# Fitting a helical minibinder to a phage tail assembly chaperone

This site on the phage tail assembly chaperone protein, TAC, poses a problem of mixed chemistry. Leucines and prolines form a nonpolar, mostly helical patch, bordered by amides and charged side chains. A binder has to cover the patch without stranding polar groups away from water or a partner. All structures and binding outcomes here are computational estimates, and none has been measured.

Target sequence: MSKTNHGTTYVVVGDDKHELRLTLKAVKGIEARFGGLAPALHEVQKLSLGATAAVIAIGSGMSTKPKDIEALEEQIFDAGLGNVAPEVLPYLLSALNPAGKSDEEVEKEAAAGNE

Starting binder, 64 residues: APKLHQARIMVRMMPETVPEKLREAGEDPRQLREVVTIAEGFSRTIARLLAQAVEEIKEELAAQ

The predicted pose of the binder on its target:
């Protein structure tokens, strides 16, 4: 049971390693800020600096006050948005599929012995 | 294998993101370097997800 934390994702910003946990509080925070998990995913996929910072802050349990988000944005900008945003995407993908099942895994279970 | 599924999704994201950034960069060397960083970031994340998927699958097979 404690071997893996499904949905937990580590995102490195410069020298800082942020632990993004898949919790109900984080999911609700993201939904409230973005209007849904899919909108959040799309903004990070399109390399929105603000969206990337907000998801990291919410997922890691950091303060989401405007000044704190702005400070994180500066750190991400300095580290390179291209280095950070792709690491955030798996976290959001896990949030959209919290059971951790893939279409392939569902197909395997239905096929029974995908051998 | 949840990591394999995530990797497949991320592979499909590159054609939706990278060509637009490349188009915006034109022939500007600084913007082109940013596109390199973006492509490298996606590639690195996909590779990590695939490596994790390999380990997940090995564990599943060993448990059979």
């Amino acid at each position: 049971m404690s071997k893996t934390n499904h949905g937990t994702t580590y995102v490195v910003v410069g020298d800082d390693k942020h632990e993004l946990r898949l919790t109900l509080k984080a999911v609700k925070g993201i939904e409230a800020r973005f209007g849904g998990l899919a909108p959040a995913l799309h903004e990070v996929q399109k390399l929105s600096l603000g969206a990337t910072a907000a998801v990291i802050a919410i997922g890691s349990g950091m303060s989401t006050k405007p000044k704190d988000i702005e400070a994180l944005e500066e750190q991400i900008f300095d580290a390179g948005l291209g280095n950070v945003a792709p690491e955030v995407l798996p976290y959001l993908l896990s949030a959209l599929n919290p059971a951790g099942k893939s279409d392939e895994e569902v197909e395997k279970e239905a096929a029974a012995g995908n051998e | 294998a949840p990591k394999l599924h995530q990797a497949r999704i991320m592979v499909r994201m590159m054609p939706e993101t990278v060509p637009e950034k490349l188009r915006e960069a034109g022939e500007d060397p600084r913007q082109l370097r940013e596109v390199v960083t973006i492509a490298e970031g996606f590639s690195r994340t996909i590779a990590r997800l695939l490596a994790q998927a390999v380990e997940e699958i090995k564990e599943e097979l060993a448990a059979q």

The binder's first helix lays Ile9, Met10 and Met13 along target Leu41, Pro86, Leu89, Pro90 and Leu93. Its second helix brings Phe42 and Thr45 to the same patch, and Arg44 and Arg48 to target Asn83 and Glu87. Each step makes one replacement in the working design, the best binder so far, and is compared with it.

## Step 1: Phe42Tyr

For binding to the target, Phe42Tyr is predicted to be detrimental. Either ring rests against target Pro86 and Leu89, so lost contact is not the explanation. The added hydroxyl may be awkward to accommodate in these nonpolar surroundings. Phe42 stays.

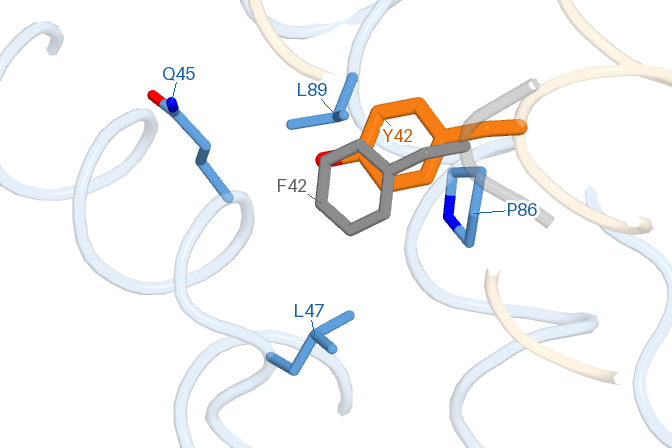
Phe42Tyr near target Gln45, Leu47, Pro86 and Leu89, with the old side chain in gray, the new one in orange and target residues in blue. Here and below, any dashes link polar atoms that lie close in one sampled model; the text goes by what most predictions agree on, which may be fewer bonds.

## Step 2: Thr45Val

Thr45Val, applied to this binder, yields a tighter predicted complex. Threonine touches target Pro86 and Pro90 and hydrogen-bonds to Glu87. Valine, similar in shape but with a methyl for the hydroxyl, gives up that bond and lies against all three residues.

Binder Arg44 gains a salt bridge to Glu87 and Arg8 gains one to target Asp103, while binder Leu49 leaves Pro90. Valine probably suits the proline rings better and may free Glu87 for a charged partner. Val45 enters the working design.

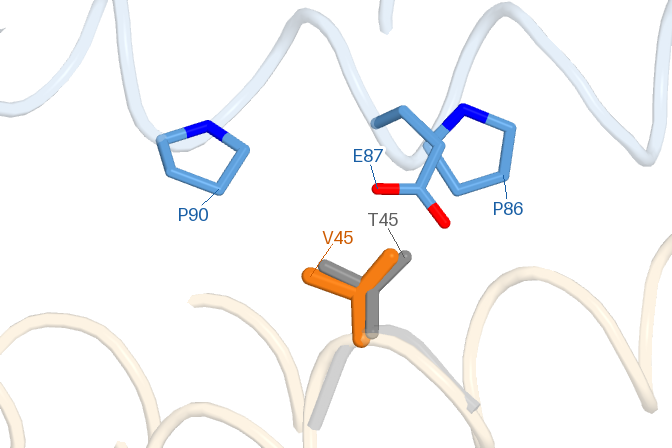
Thr45Val beside target Pro86, Glu87 and Pro90.

## Step 3: Arg44Ala

Arg44Ala is expected to weaken binding greatly. The arginine on the second helix hydrogen-bonds to target Asn83 and pairs with Glu87, and alanine can do neither. The variant cannot be placed reliably on the target, so its contacts are unknown, but the result suggests that Arg44 is an anchor. It is retained.

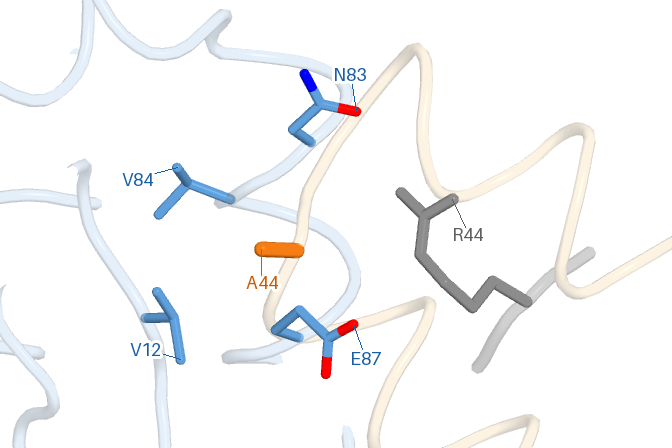
Arg44Ala, laid onto the earlier design's pose, near target Asn83, Val84 and Glu87.

## Step 4: His5Asn

Evaluated in the model, His5Asn neither helps nor hurts binding. Histidine, early in the first helix, hydrogen-bonds to target Asp103, whereas asparagine only touches it. The salt bridge from binder Arg8 to Asp103 also goes, and a few nonpolar contacts shift. Bonds to this aspartate appear dispensable, and His5 stays.

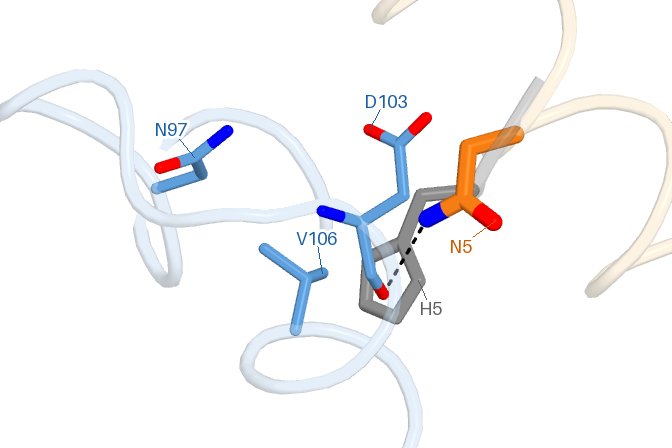
His5Asn near target Asn97, Asp103 and Val106.

## Step 5: Ala51Glu

The change here is Ala51Glu, and the predicted verdict is neutral for binding. Neither side chain at this second-helix position keeps in touch with the target, so the new charge presumably faces water. Binder Met13 loses its contact with target Leu89 at no evident cost. Ala51 remains.

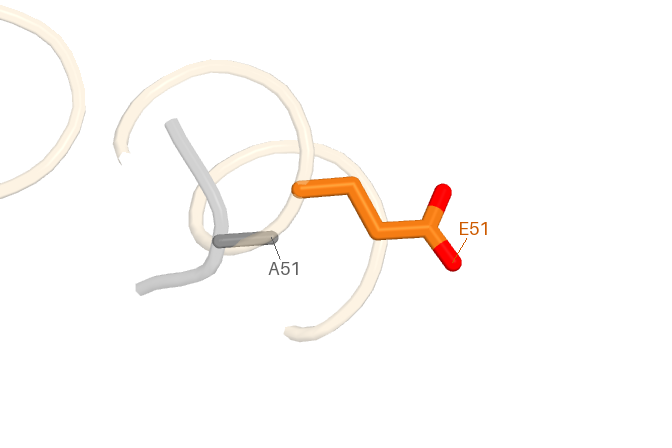
Ala51Glu, with no target residue close enough to be drawn.

## Step 6: Met10Val

For binding to the target, Met10Val is computed to be neutral. Methionine stretches from the first helix across target Pro86, Leu89 and Pro90, while the shorter valine reaches only Leu89. Binder Leu49 regains Pro90, which might offset the loss. The working design keeps Met10.

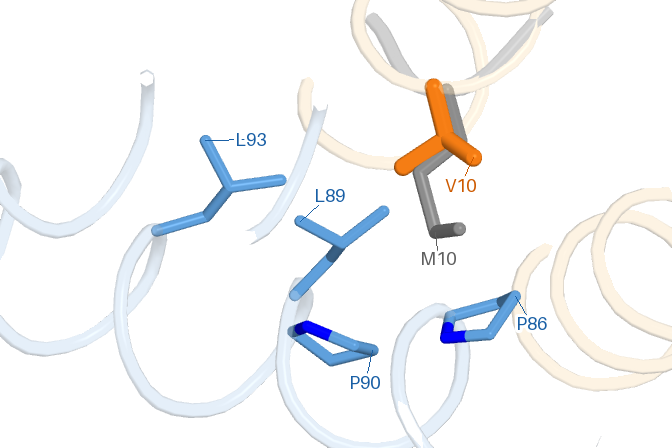
Met10Val facing target Pro86, Leu89, Pro90 and Leu93.

## Step 7: Lys21Ile

Lys21Ile yields a binder predicted to hold the target more loosely. Lysine lies against Leu47 in a target loop, and isoleucine hardly reaches it. Lysine's long, flexible hydrocarbon stem probably spans a gap that a shorter, branched side chain cannot, however hydrophobic it is. Lys21 stays.

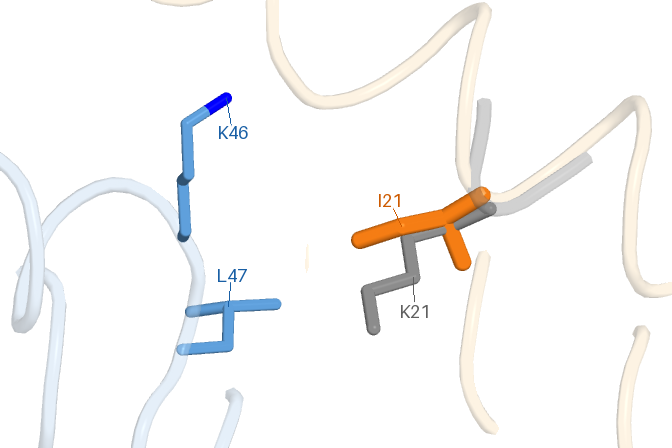
Lys21Ile near target Lys46 and Leu47.

## Step 8: Phe42Tyr with Val45 in place

Phe42Tyr is expected to weaken binding in this background too. The ring keeps target Pro86 and Leu89, and tyrosine now hydrogen-bonds to the backbone of Gln45. Binder Arg8 loses target Asp103 and Met13 loses Leu89, but both losses also occur with the neutral His5Asn, so they explain little. The new bond may not repay the cost of taking a hydroxyl out of water. Phe42 is kept.

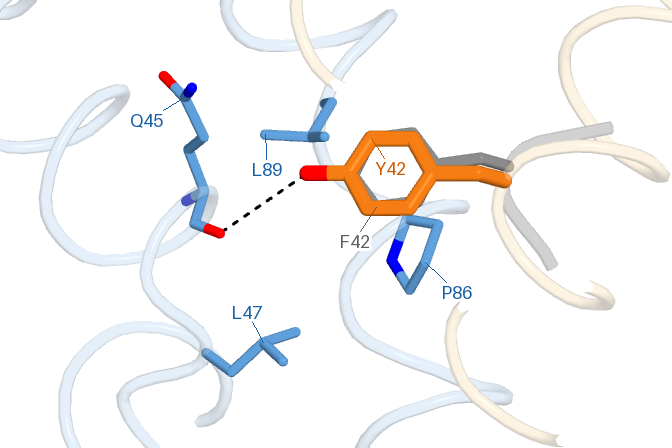
Phe42Tyr among target Gln45, Leu47, Pro86 and Leu89.

## Step 9: Arg48Tyr

When binding is modelled for Arg48Tyr, the replacement hurts it severely. The arginine forms a salt bridge with target Glu87, whereas the uncharged tyrosine finds no lasting partner. Binder Met10 also loses Pro90, and Arg44's hydrogen bond shifts to the backbone of Asn83. Together with Arg44Ala, this suggests that the interface depends on positive charge around Glu87. Arg48 stays.

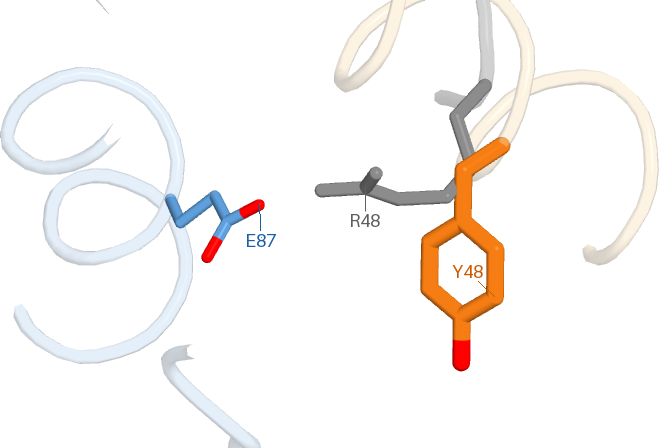
Arg48Tyr beside target Glu87.

## Step 10: Met10Leu

Met10Leu is predicted to destabilize the complex. Leucine keeps target Leu89 but gives up methionine's contacts with Pro86 and Pro90. Valine loses the same contacts without penalty, so that loss alone cannot be the reason. Binder Leu49 returns to Pro90 only in the valine variant, a possible but unproven explanation. Met10 remains.

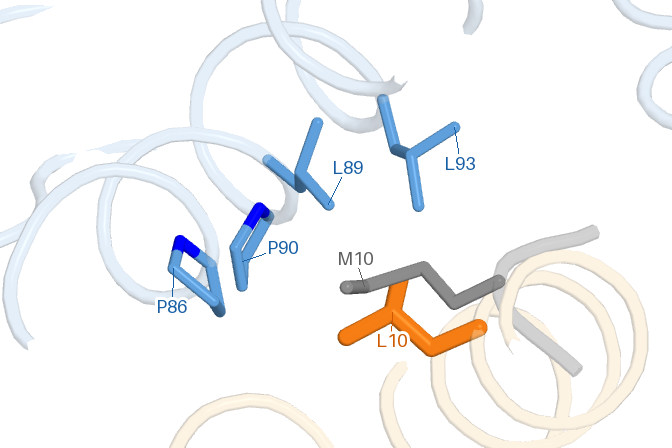
Met10Leu facing target Pro86, Leu89, Pro90 and Leu93.

## Step 11: His5Arg

For predicted binding, His5Arg is neutral. Arginine might seem a natural partner for target Asp103, but it loses histidine's bond to that residue and merely grazes Asn97. Elsewhere, binder Leu49 gains Pro90 and Met13 loses Leu89. A nearby opposite charge does not guarantee a salt bridge, and His5 stays.

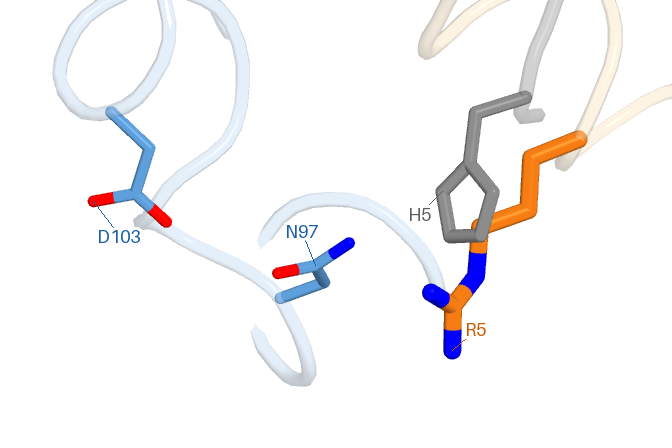
His5Arg near target Asn97 and Asp103.

## Step 12: Pro15Arg

Applied to the working design, Pro15Arg yields a much tighter binder in the prediction. Neither residue has a persistent contact with the target, so the effect appears indirect. Proline lacks the backbone NH needed for helical hydrogen bonding, and replacing it may let the first helix settle into a better shape.

Along that helix, Met10 trades target Pro86 for Leu93, and Lys21 gains a hydrogen bond to the backbone of Lys46. Gln6 lets go of Pro90, and Arg8 of Asp103. With no other residue tried here, the removal of proline cannot be separated from the arrival of arginine. Arg15 joins Val45 in the working design.

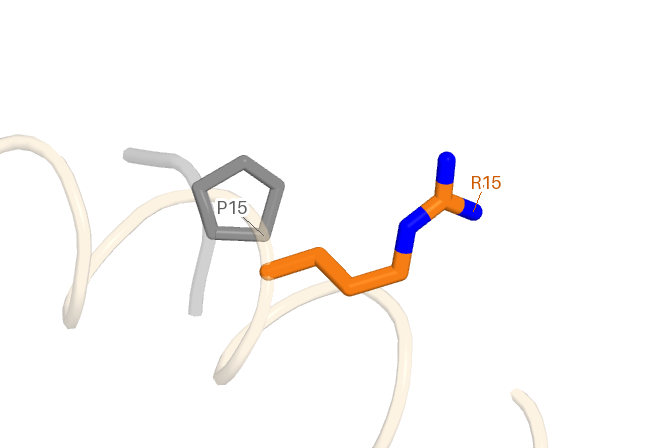
Pro15Arg, with no target residue near enough to be shown.

## Step 13: Ile9Glu

Ile9Glu is expected to leave binding as it is. Both side chains touch target Leu93, glutamate presumably through its methylene groups with the charge left in water. Binder Met10 recovers Pro86, while Lys21 loses its bond to the Lys46 backbone. Ile9 is retained.

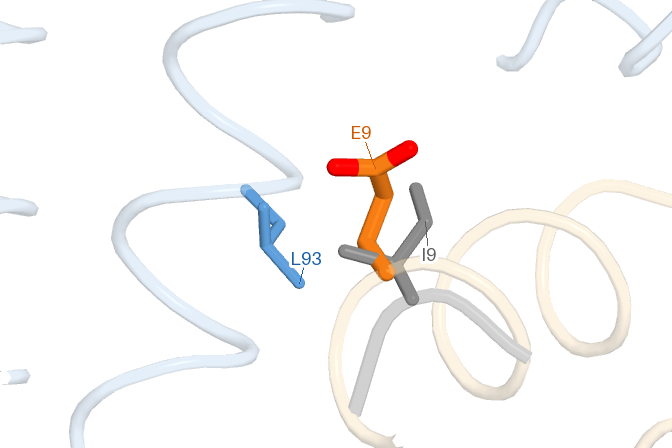
Ile9Glu against target Leu93.

## Step 14: Phe42Tyr with Val45 and Arg15 in place

Evaluated in this background, Phe42Tyr neither helps nor hurts predicted binding. Both rings again meet target Pro86 and Leu89. The contacts do not show why the earlier penalty disappears, and any cost of the hydroxyl seems to depend on the rest of the binder. Phe42 stays.

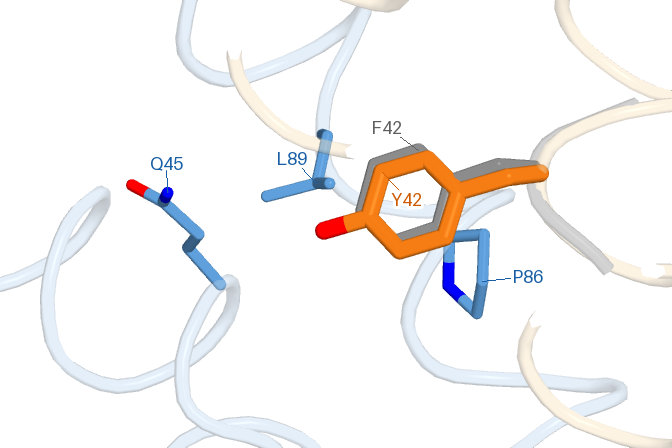
Phe42Tyr near target Gln45, Pro86 and Leu89.

## Step 15: His5Ser

For His5Ser, the computed verdict on binding is neutral. In the working design histidine now only touches target Asp103, and serine's hydroxyl makes a hydrogen bond to it. Such a bond, probably exposed, may be worth little more than the bonds to water it replaces. His5 remains.

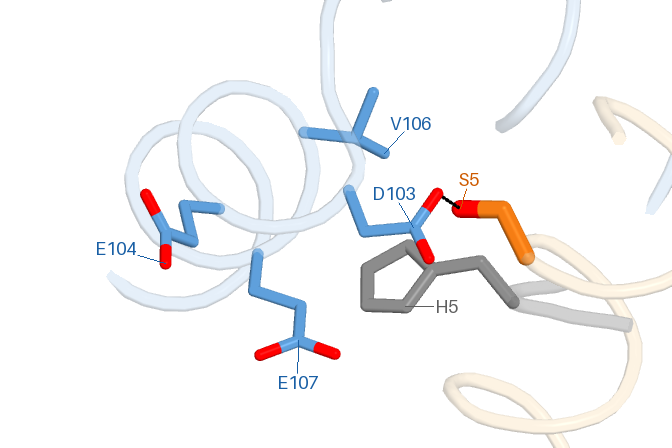
His5Ser near target Asp103, Glu104, Val106 and Glu107.

## Step 16: Gln6Met

As modelled, Gln6Met is neutral for binding to the target. Glutamine touches target Leu93 and hydrogen-bonds to Ser94. Methionine keeps Leu93 and exchanges the bond for nonpolar contact with Pro90, apparently an even trade at the border of the patch. Gln6 is kept.

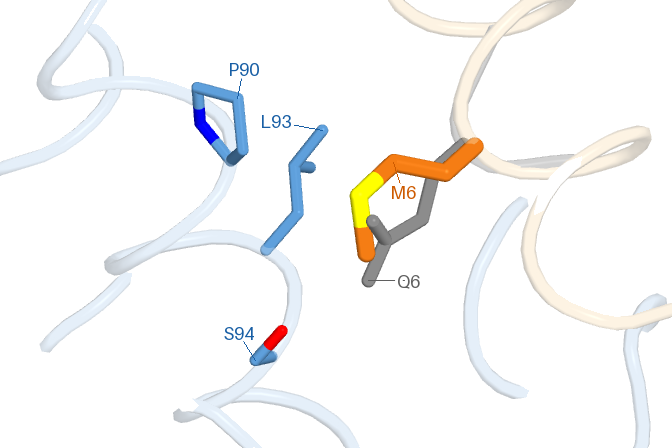
Gln6Met beside target Pro90, Leu93 and Ser94.

## Step 17: Glu16Ile

Glu16Ile yields a binder predicted to be equivalent to the working design. Glutamate hydrogen-bonds to target Gln45, which isoleucine only brushes. The bond seems to contribute little, perhaps because binder Met13 and Thr17 also engage Gln45. Glu16 stays.

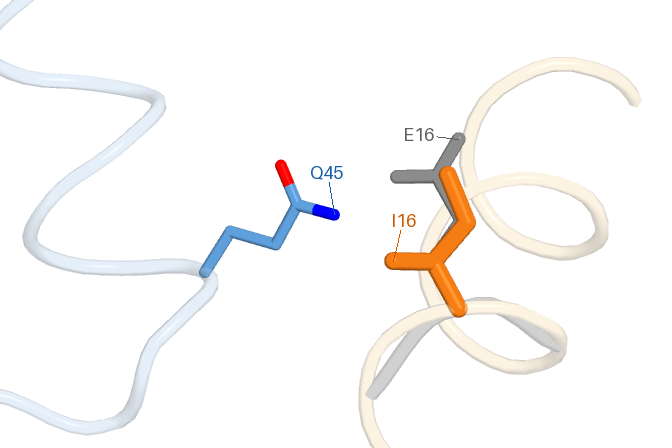
Glu16Ile near target Gln45.

## The resulting design

The best design overall is Pro15Arg/Thr45Val. It is predicted to bind far better than the starting binder, and its interface is modelled with confidence.

Final sequence: APKLHQARIMVRMMRETVPEKLREAGEDPRQLREVVTIAEGFSRVIARLLAQAVEEIKEELAAQ

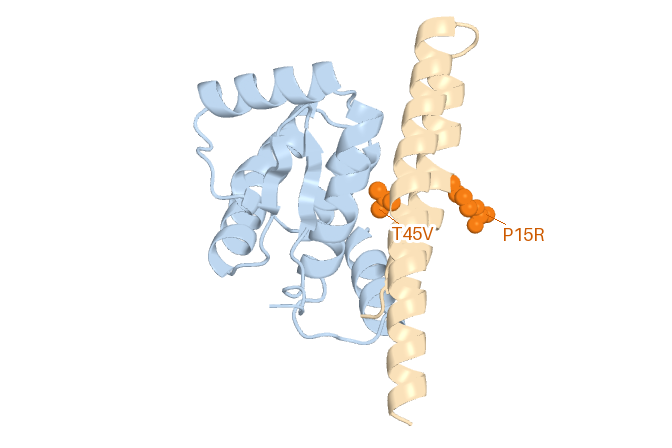
The whole final complex, with the target in pale blue, the binder in pale orange and the side chains that differ from the start as orange spheres.

## What this target wants from a binder

The predictions favor arginines at binder positions 44 and 48, both paired with target Glu87, with Arg44 also reaching Asn83. Beside them, they favor a nonpolar valine over threonine at position 45, against target Pro86 and Pro90. Phenylalanine at 42 covers Pro86 and Leu89, and tyrosine at best matches it.

On the first helix, methionine at 10 spans target Leu89, Pro90 and Leu93, with valine tolerated and leucine disfavored. A long side chain at 21 appears useful for reaching target Leu47, and arginine is strongly preferred to proline at 15, away from the interface. Binder Met13, Thr17 and Glu20 complete this side with contacts to target Leu41, Gln45 and Lys46, though none is tested by replacement.

Binder positions 5, 6, 9, 16 and 51 accept the replacements tried without predicted gain or loss. The predictions argue against giving up either arginine at Glu87, restoring proline at 15, or assuming that an extra hydrogen bond or a more hydrophobic residue is an improvement in itself.